Reshaping a Minibinder Against a DinB-like Protein

The surface this binder covers is almost entirely helical. It mixes hydrophobic side chains, including phenylalanine, leucine and methionine, with a scattering of acidic and basic ones. It belongs to a DinB-like domain-containing protein from Bacteroidota, and the target sequence may represent just one domain.

The target: METTFQIWDTSRRIYLNFLDTYSLEQLNKVPEGFSNNLIWNIAHVIVSQQKLVYTLSGLPVNISQQMIEKYQNGTKPQEFVSNEEVLEIKKMLFSTLEKTMLDFNAGIFNTFNPYQTKTGFHIANLQNAFEFNNYHEGIHLGIMMQIKKFV

The starting design, an 88-residue minibinder: MDDDDDDDDDDDEDDEELEVLSEAMSYLLRARRFLSRIMFQLFSASNKSGGESAKKFLKAAQMVKEMAEVIDKAADVASAMRKEIKKR

Predicted starting complex, target first:
Amino acid sequence: METTFQIWDTSRRIYLNFLDTYSLEQLNKVPEGFSNNLIWNIAHVIVSQQKLVYTLSGLPVNISQQMIEKYQNGTKPQEFVSNEEVLEIKKMLFSTLEKTMLDFNAGIFNTFNPYQTKTGFHIANLQNAFEFNNYHEGIHLGIMMQIKKFV
Amino acid sequence: MDDDDDDDDDDDEDDEELEVLSEAMSYLLRARRFLSRIMFQLFSASNKSGGESAKKFLKAAQMVKEMAEVIDKAADVASAMRKEIKKR
Repeated sequence: METTFQIWDTSRRIYLNFLDTYSLEQLNKVPEGFSNNLIWNIAHVIVSQQKLVYTLSGLPVNISQQMIEKYQNGTKPQEFVSNEEVLEIKKMLFSTLEKTMLDFNAGIFNTFNPYQTKTGFHIANLQNAFEFNNYHEGIHLGIMMQIKKFV
Repeated sequence: MDDDDDDDDDDDEDDEELEVLSEAMSYLLRARRFLSRIMFQLFSASNKSGGESAKKFLKAAQMVKEMAEVIDKAADVASAMRKEIKKR
């Protein structure tokens, strides 16, 4: 698990750098040919991690229902995301990682509900959820690396 | 006509207040990021340790988390003050 957590910590720091680098307008821009923007991808990986680790463990997530509804799989940008919401998302990049690491060390993840992704991944246990989360954050980082060329 | 120099001074002071608040918010966010890095290192140290050492590292991480929460609240206050001044 140590390497898995080191990769995840690094991933979140790379994501944070996007929020530090791009303006509010750039974060919100949906370039021609894309279905979403930088801020959506960042918020989306936060929501996805909470579902993979907490929801599949039968535990409540540490984010609002509004956050889930706006950024879960199958959504797209509909409203301009304010500077205040970007700051909240920036805080969530850290706080969800920190809360998850505290909870992991506290041993609260006692059960897991296996999940089969539409793309063919079988997430059978908590370790698989952390591994898949790293893969998933990598996918959205790749998307953001293309979006940033056009903002 | 009651054309008071205090109106011009108030506008200059608002610009200075906005600059100070933006700088403070920048430093609060930088500090918050350092606390996150510290917490991760303490979590890692706890995972690599056993017994009493592991408990001490986790306790230290919890204390750093509490500091981080205070910084988040301070940043929220600064953000709210900026919004208030911009509405003037």

Every structure and binding outcome here comes from computation, and none from experiment. The binder meets the target with two helices. Each step makes one or two replacements in the parent, the best design so far, and is judged against it. Replacements are always in the binder, and target residues are identified as such.

Step 1. M39F changes a methionine on the first helix that rests against target E98. The replacement is predicted to improve binding by a large margin, and this design becomes the parent. F39 keeps that contact and also reaches target M101 and L102, while binder S36 switches its hydrogen bonding from target E98 to R13. The broad, rigid ring probably covers this hydrophobic patch more fully than methionine does.

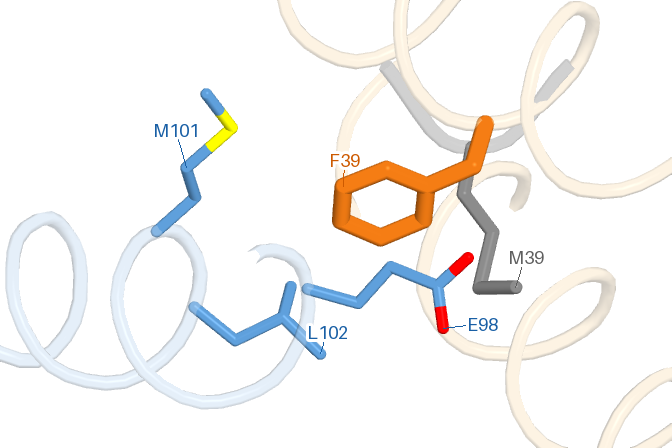
M39F beside target E98, M101 and L102, with the old side chain in gray, the new one in orange and target residues in blue. These views use one predicted model apiece and draw its polar contacts as dashes; the text goes by what most predictions agree on, which may be fewer bonds.

Step 2. R32S replaces an arginine that forms a salt bridge with target E98, and F40M replaces a ring lying across target F5, Q6, D9 and M101. The pair underperforms in silico, so the parent stays. S32 makes no lasting contact, and M40 keeps only D9 and M101. Either the missing charge pair or the reduced coverage could be responsible.

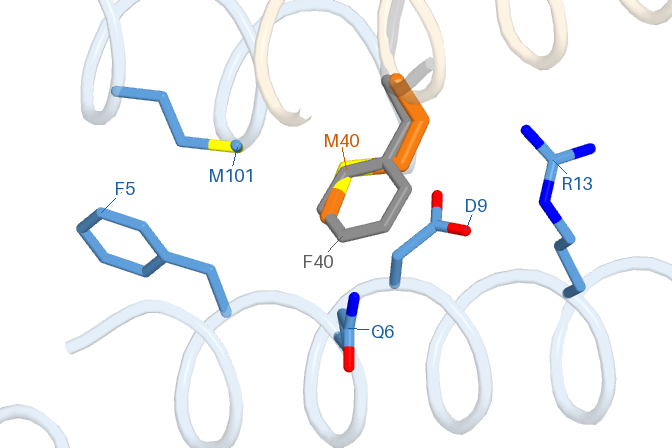
F40M with target F5, Q6, D9, R13 and M101.

Step 3. On the second helix, K65F changes a lysine lying along target E98, K99 and L102, while A75M changes an alanine with no consistent target contact. Together they are predicted to improve binding, and both are carried forward. F65 touches the same residues as the lysine, and M75 reaches target L87 and K91. Added nonpolar contact is a plausible reason, though the gain cannot be assigned to either one.

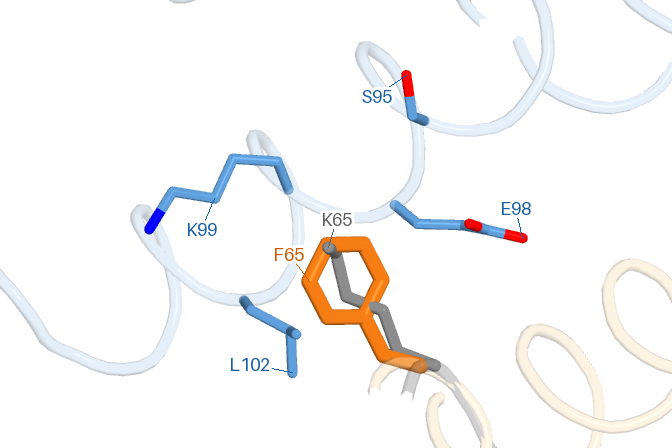
K65F with target S95, E98, K99 and L102.

Step 4. R37Q removes a positive charge near the similarly charged target R13, and F39Y adds a hydroxyl to the ring against target E98, M101 and L102. This combination is predicted to impair binding and is dropped. Q37 only grazes R13, while Y39 keeps its neighbors and hydrogen bonds to the E98 backbone. That bond may not repay the cost of taking a hydroxyl out of water, although Q37 could also contribute.

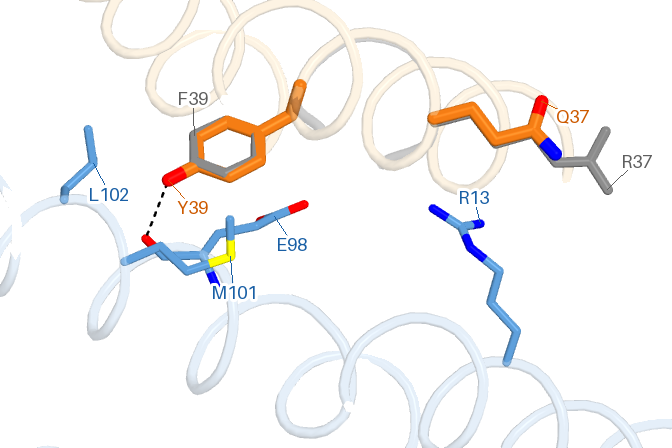
F39Y and R37Q with target R13, E98, M101 and L102.

Step 5. L29I alters a leucine that just brushes target K90, and L58F alters one that meets target N105. Predicted binding is about the same, and the parent stands. I29 remains marginal, while F58 adds a contact with target L102. Extra contact at this spot apparently need not translate into a gain.

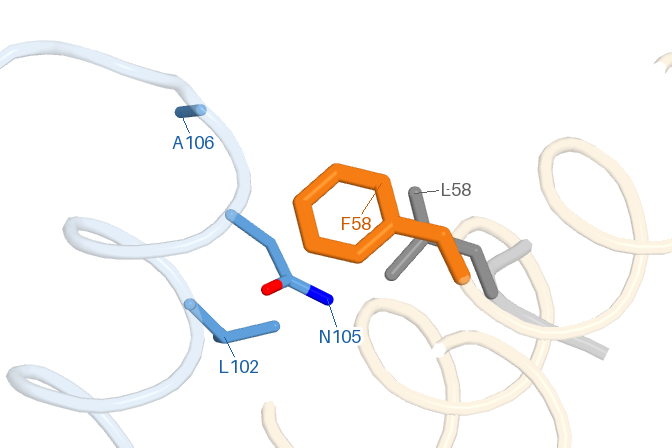
L58F with target L102, N105 and A106.

Step 6. F65Y adds a hydroxyl to the ring beside target E98, K99 and L102. The variant matches the parent in silico, so F65 stays. Tyrosine keeps the same contacts, suggesting that this partly charged neighborhood accepts a polar tip without rewarding it.

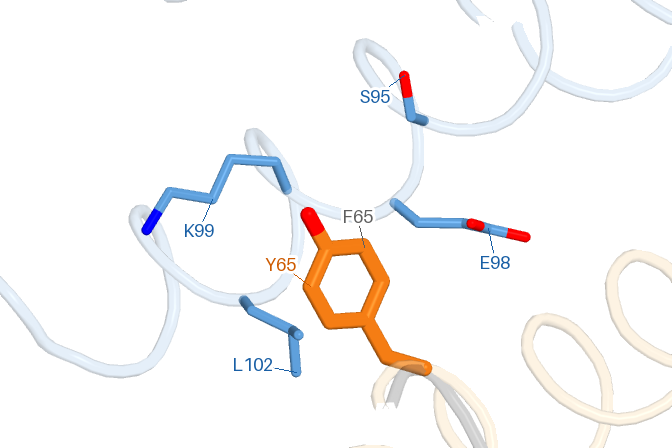
F65Y with target S95, E98, K99 and L102.

Step 7. F39Y and F40Y change adjacent rings, the first touching target E98, M101 and L102, the second target F5, Q6, D9 and M101. The double tyrosine is predicted to impair binding and is set aside. Y39 hydrogen bonds to the backbone of E98 but loses M101, and Y40 bonds to the backbone of Q6 but loses F5. Trading hydrophobic contact for hydrogen bonds seems a poor exchange here.

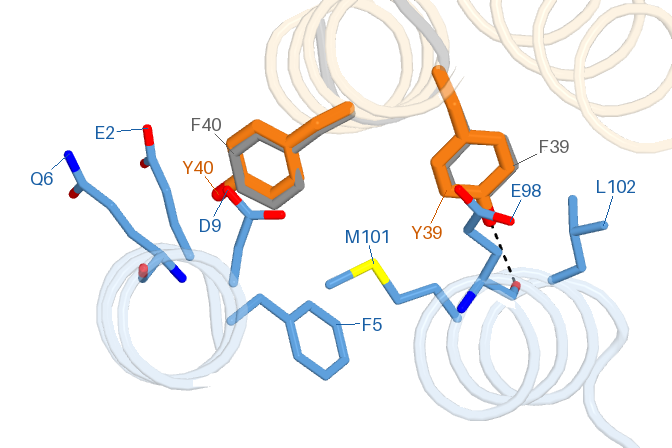
F40Y and F39Y with target E2, F5, Q6, D9, E98, M101 and L102.

Step 8. R30E reverses the charge of a first-helix residue that has no persistent contact with the target. Computed binding holds level, and the parent is kept. E30 does not engage the target either, which probably explains why its charge matters so little.

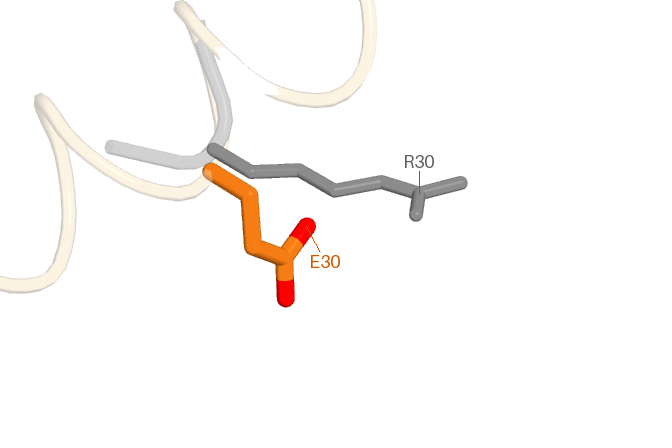
R30E, with no target residue near enough to be drawn.

Step 9. S36R enlarges a serine that sits against target F94, and F40H replaces the ring spanning target F5, Q6, D9 and M101. The result underperforms in silico and goes no further. R36 forms a salt bridge with target D9 but also presses its positive charge against target R13. H40 hydrogen bonds to D9 while giving up F5 and Q6. Repulsion, lost packing or both may outweigh the new polar bonds.

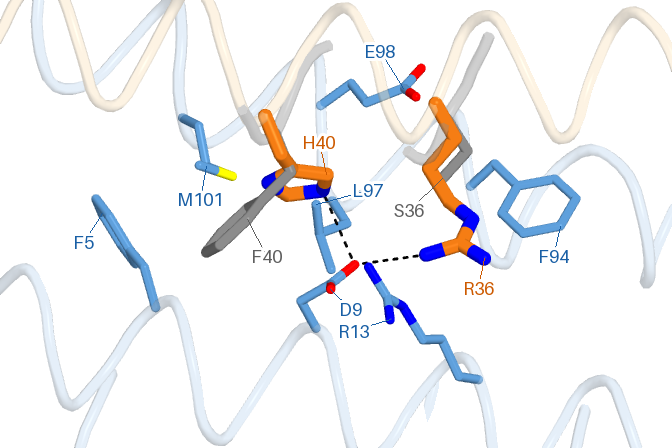
F40H and S36R with target F5, D9, R13, F94, L97, E98 and M101.

Step 10. R37Y replaces the arginine near target R13, and Q62F replaces a second-helix glutamine that skims target L102. No clear change in binding is predicted, so neither is retained. Y37 lies against R13 and F62 against L102. Both look like sensible pairings, and the contacts do not explain the absence of a gain.

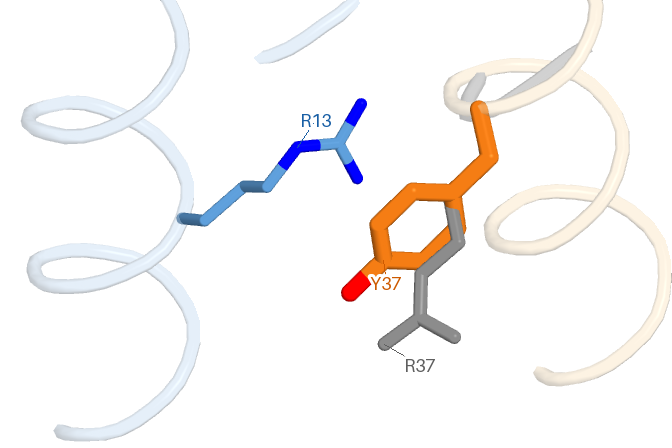
R37Y with target R13.

Step 11. R37N and Q62R revisit the same arginine by target R13 and glutamine by target L102. In silico the variant ties with the parent, which stays. N37 hydrogen bonds to R13, R62 hardly reaches L102, and binder R32 loses contact with target F94. The effects may be small, or they may cancel.

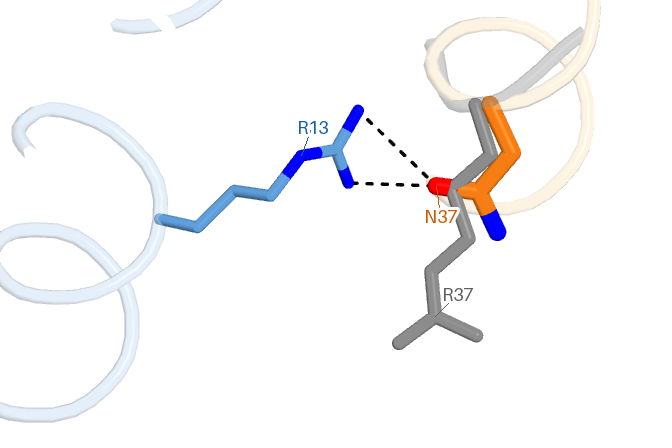
R37N with target R13.

Step 12. N47R changes a first-helix asparagine in faint contact with target N105, and L58M changes the leucine resting on that same residue. This design outperforms the parent in silico and takes its place. R47 lies against target E2 and forms a salt bridge with it, while binder K48 loses its own bridge to E2. M58 keeps the N105 contact, and binder S36 hydrogen bonds to target R13. Arginine may be a better-placed partner for E2, but neither replacement is tested alone.

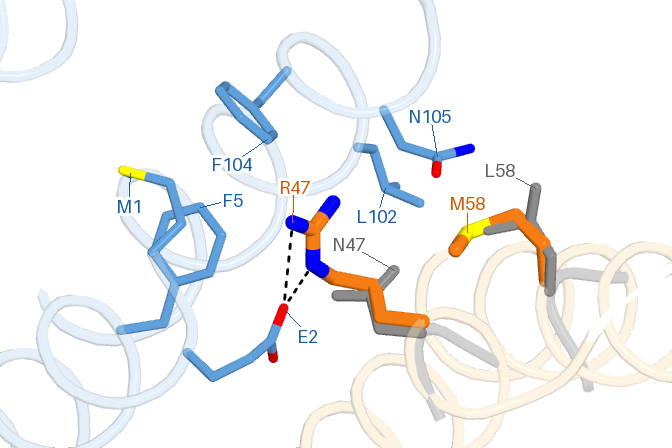
N47R and L58M with target M1, E2, F5, L102, F104 and N105.

Step 13. L29M replaces a leucine at the fringe of target L87 and K90, and R37S shortens the arginine lying against target R13. Predicted binding stays roughly where it is, and so does the parent. M29 settles against K90, while S37 makes only slight contact with R13. Neither interaction appears decisive.

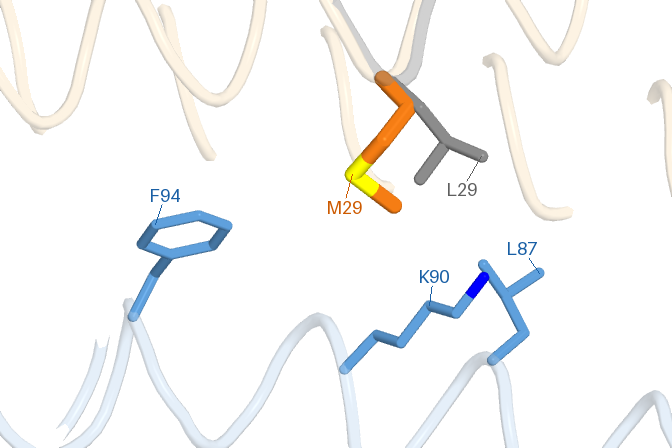
L29M with target L87, K90 and F94.

Step 14. D76W replaces a second-helix aspartate that forms a salt bridge with target K91 but also sits near the acidic target E88. The replacement is predicted to impair binding, so D76 remains. Tryptophan scarcely meets either residue, giving up the bridge with little packing in return. This suggests that the attraction to K91 is worth more than relief from E88.

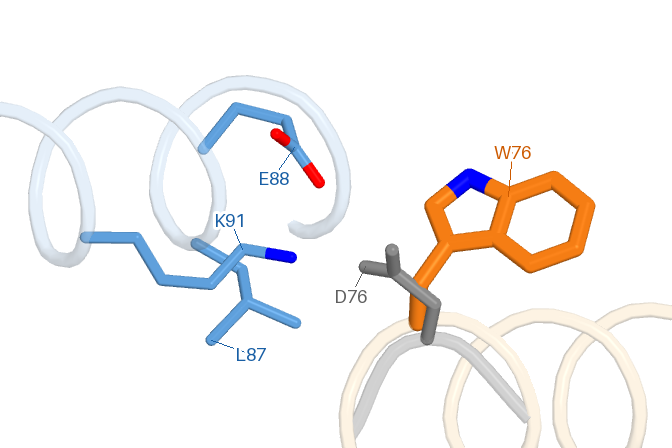
D76W with target L87, E88 and K91.

Step 15. R37S, now on its own, removes the arginine lying against target R13. The variant performs on a par with the parent in silico and is not adopted. S37 hydrogen bonds to R13, and the positive charges no longer meet. Their proximity evidently costs little, perhaps because water screens them or the arginine's packing compensates.

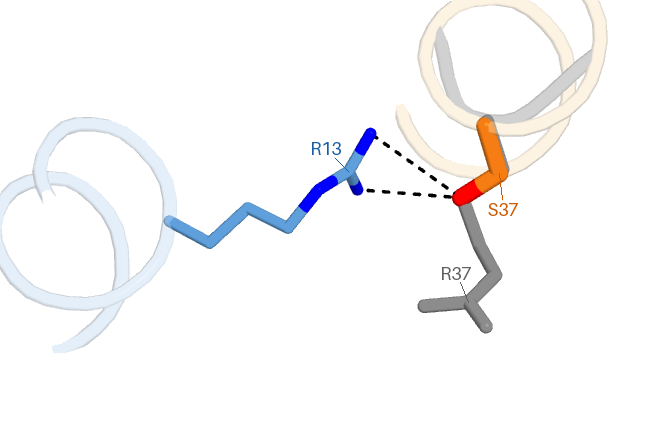
R37S with target R13.

Step 16. F39W enlarges the ring on target E98, M101 and L102, while F40M puts a flexible chain in place of the ring on target F5, Q6, D9 and M101. The pair underperforms by a wide margin in silico and is discarded. Both new residues keep the same neighbors, and binder F65 loses target K99, so the contacts do little to explain such a drop. Tryptophan may be too bulky, or methionine may fit less snugly.

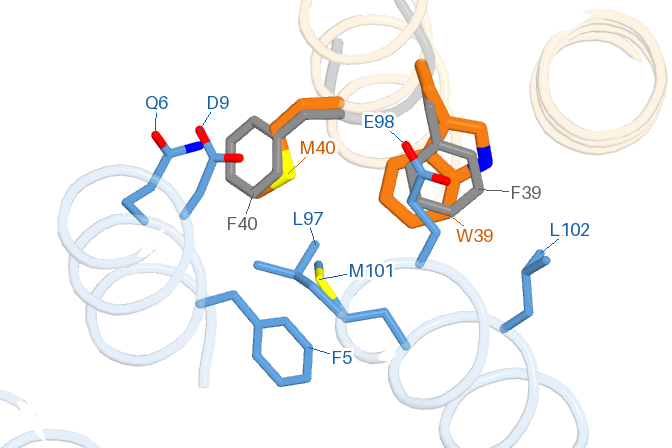
F40M and F39W with target F5, Q6, D9, L97, E98, M101 and L102.

Step 17. F43Y modifies a first-helix ring touching target F5, M101 and N105, and Q62N shortens the glutamine at the edge of target L102. Binding is predicted to be essentially unchanged, leaving the parent in place. Y43 preserves its contacts and hydrogen bonds to the M101 backbone, while N62 rests against L102. The new bond may simply offset the hydroxyl's lost bonds to water.

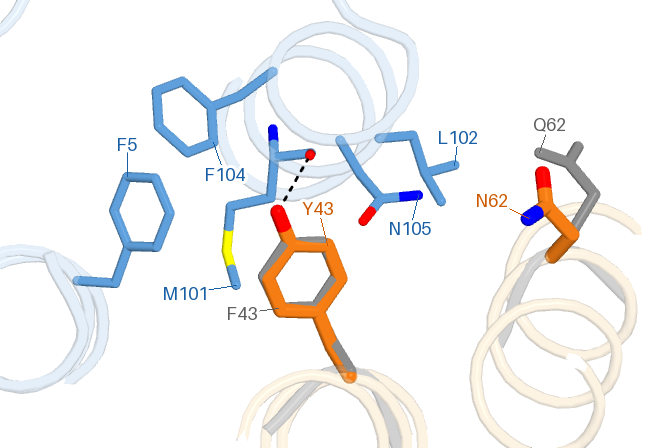
F43Y and Q62N with target F5, M101, L102, F104 and N105.

Step 18. R33I replaces an arginine that lies along target L16 and F94 and forms a salt bridge with target D20, and Q62M changes the glutamine skirting target L102. The two designs come out about even in silico, so the parent is retained. I33 loses the bridge but keeps both hydrophobic partners, and M62 stays peripheral. Nonpolar contact may be the more useful part of what R33 offers.

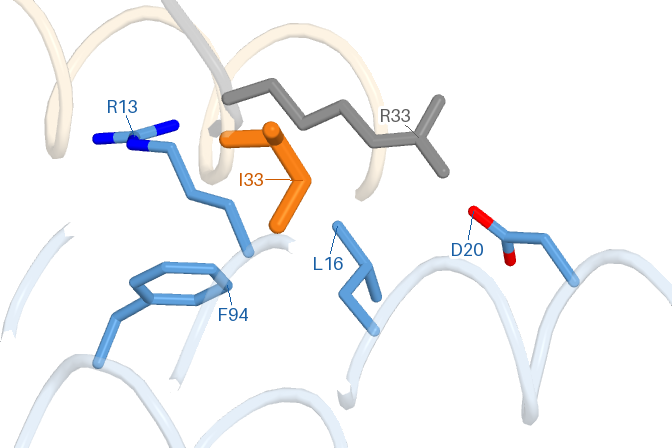
R33I with target R13, L16, D20 and F94.

Step 19. F39Q and F40H put polar side chains in place of the ring on target E98, M101 and L102 and the ring on target F5, Q6, D9 and M101. They are predicted to impair binding severely, and the parent stands. Q39 hydrogen bonds to E98 and H40 to D9, but their contacts with F5, Q6, M101 and L102 disappear. The likely cause is the loss of the hydrophobic center of the interface.

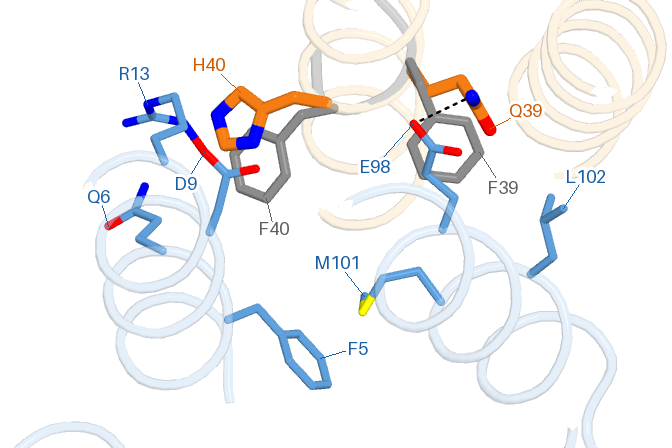
F40H and F39Q with target F5, Q6, D9, R13, E98, M101 and L102.

The best design overall is the one from step 12, carrying M39F, N47R, L58M, K65F and A75M. It far outperforms the starting design in silico, and its interface is predicted with confidence.

The final sequence: MDDDDDDDDDDDEDDEELEVLSEAMSYLLRARRFLSRIFFQLFSASRKSGGESAKKFMKAAQMVFEMAEVIDKAMDVASAMRKEIKKR

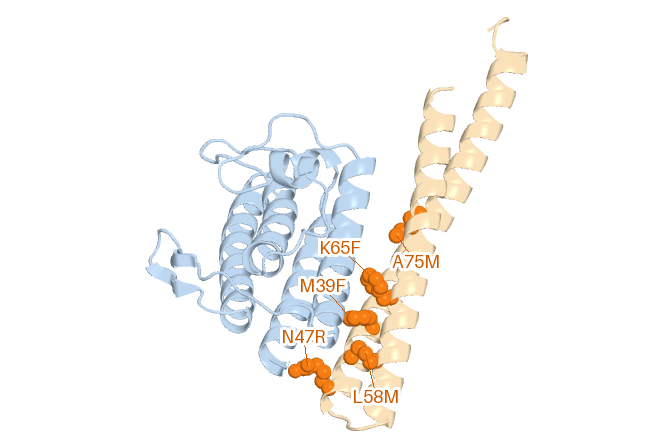
The final complex, with the target in pale blue, the binder in pale orange and side chains that differ from the start as orange spheres.

Above all, the predictions favor a binder that covers target F5, M101 and L102 with aromatic rings. Phenylalanine at binder position 39 has the clearest support, with F40 and F43 beside it and F65 on the neighboring helix. Positions 43 and 65 appear to tolerate tyrosine. Every variant that replaces F39 or F40 underperforms in silico, although each carries two replacements, so the individual costs are uncertain.

Around that center, the predictions favor opposite charges: D76 facing target K91 and, less certainly, R47 facing target E2 and R32 facing target E98. The favored design also has a small serine at 36 and methionines at 58 and 75, none tested in isolation, while positions 29, 30, 33, 37 and 62 look permissive. The changes to avoid, by these predictions, are replacing the aspartate at 76 with a bulky ring, altering the size of the rings at 39 and 40, and trading their hydrophobic contact for hydrogen bonds.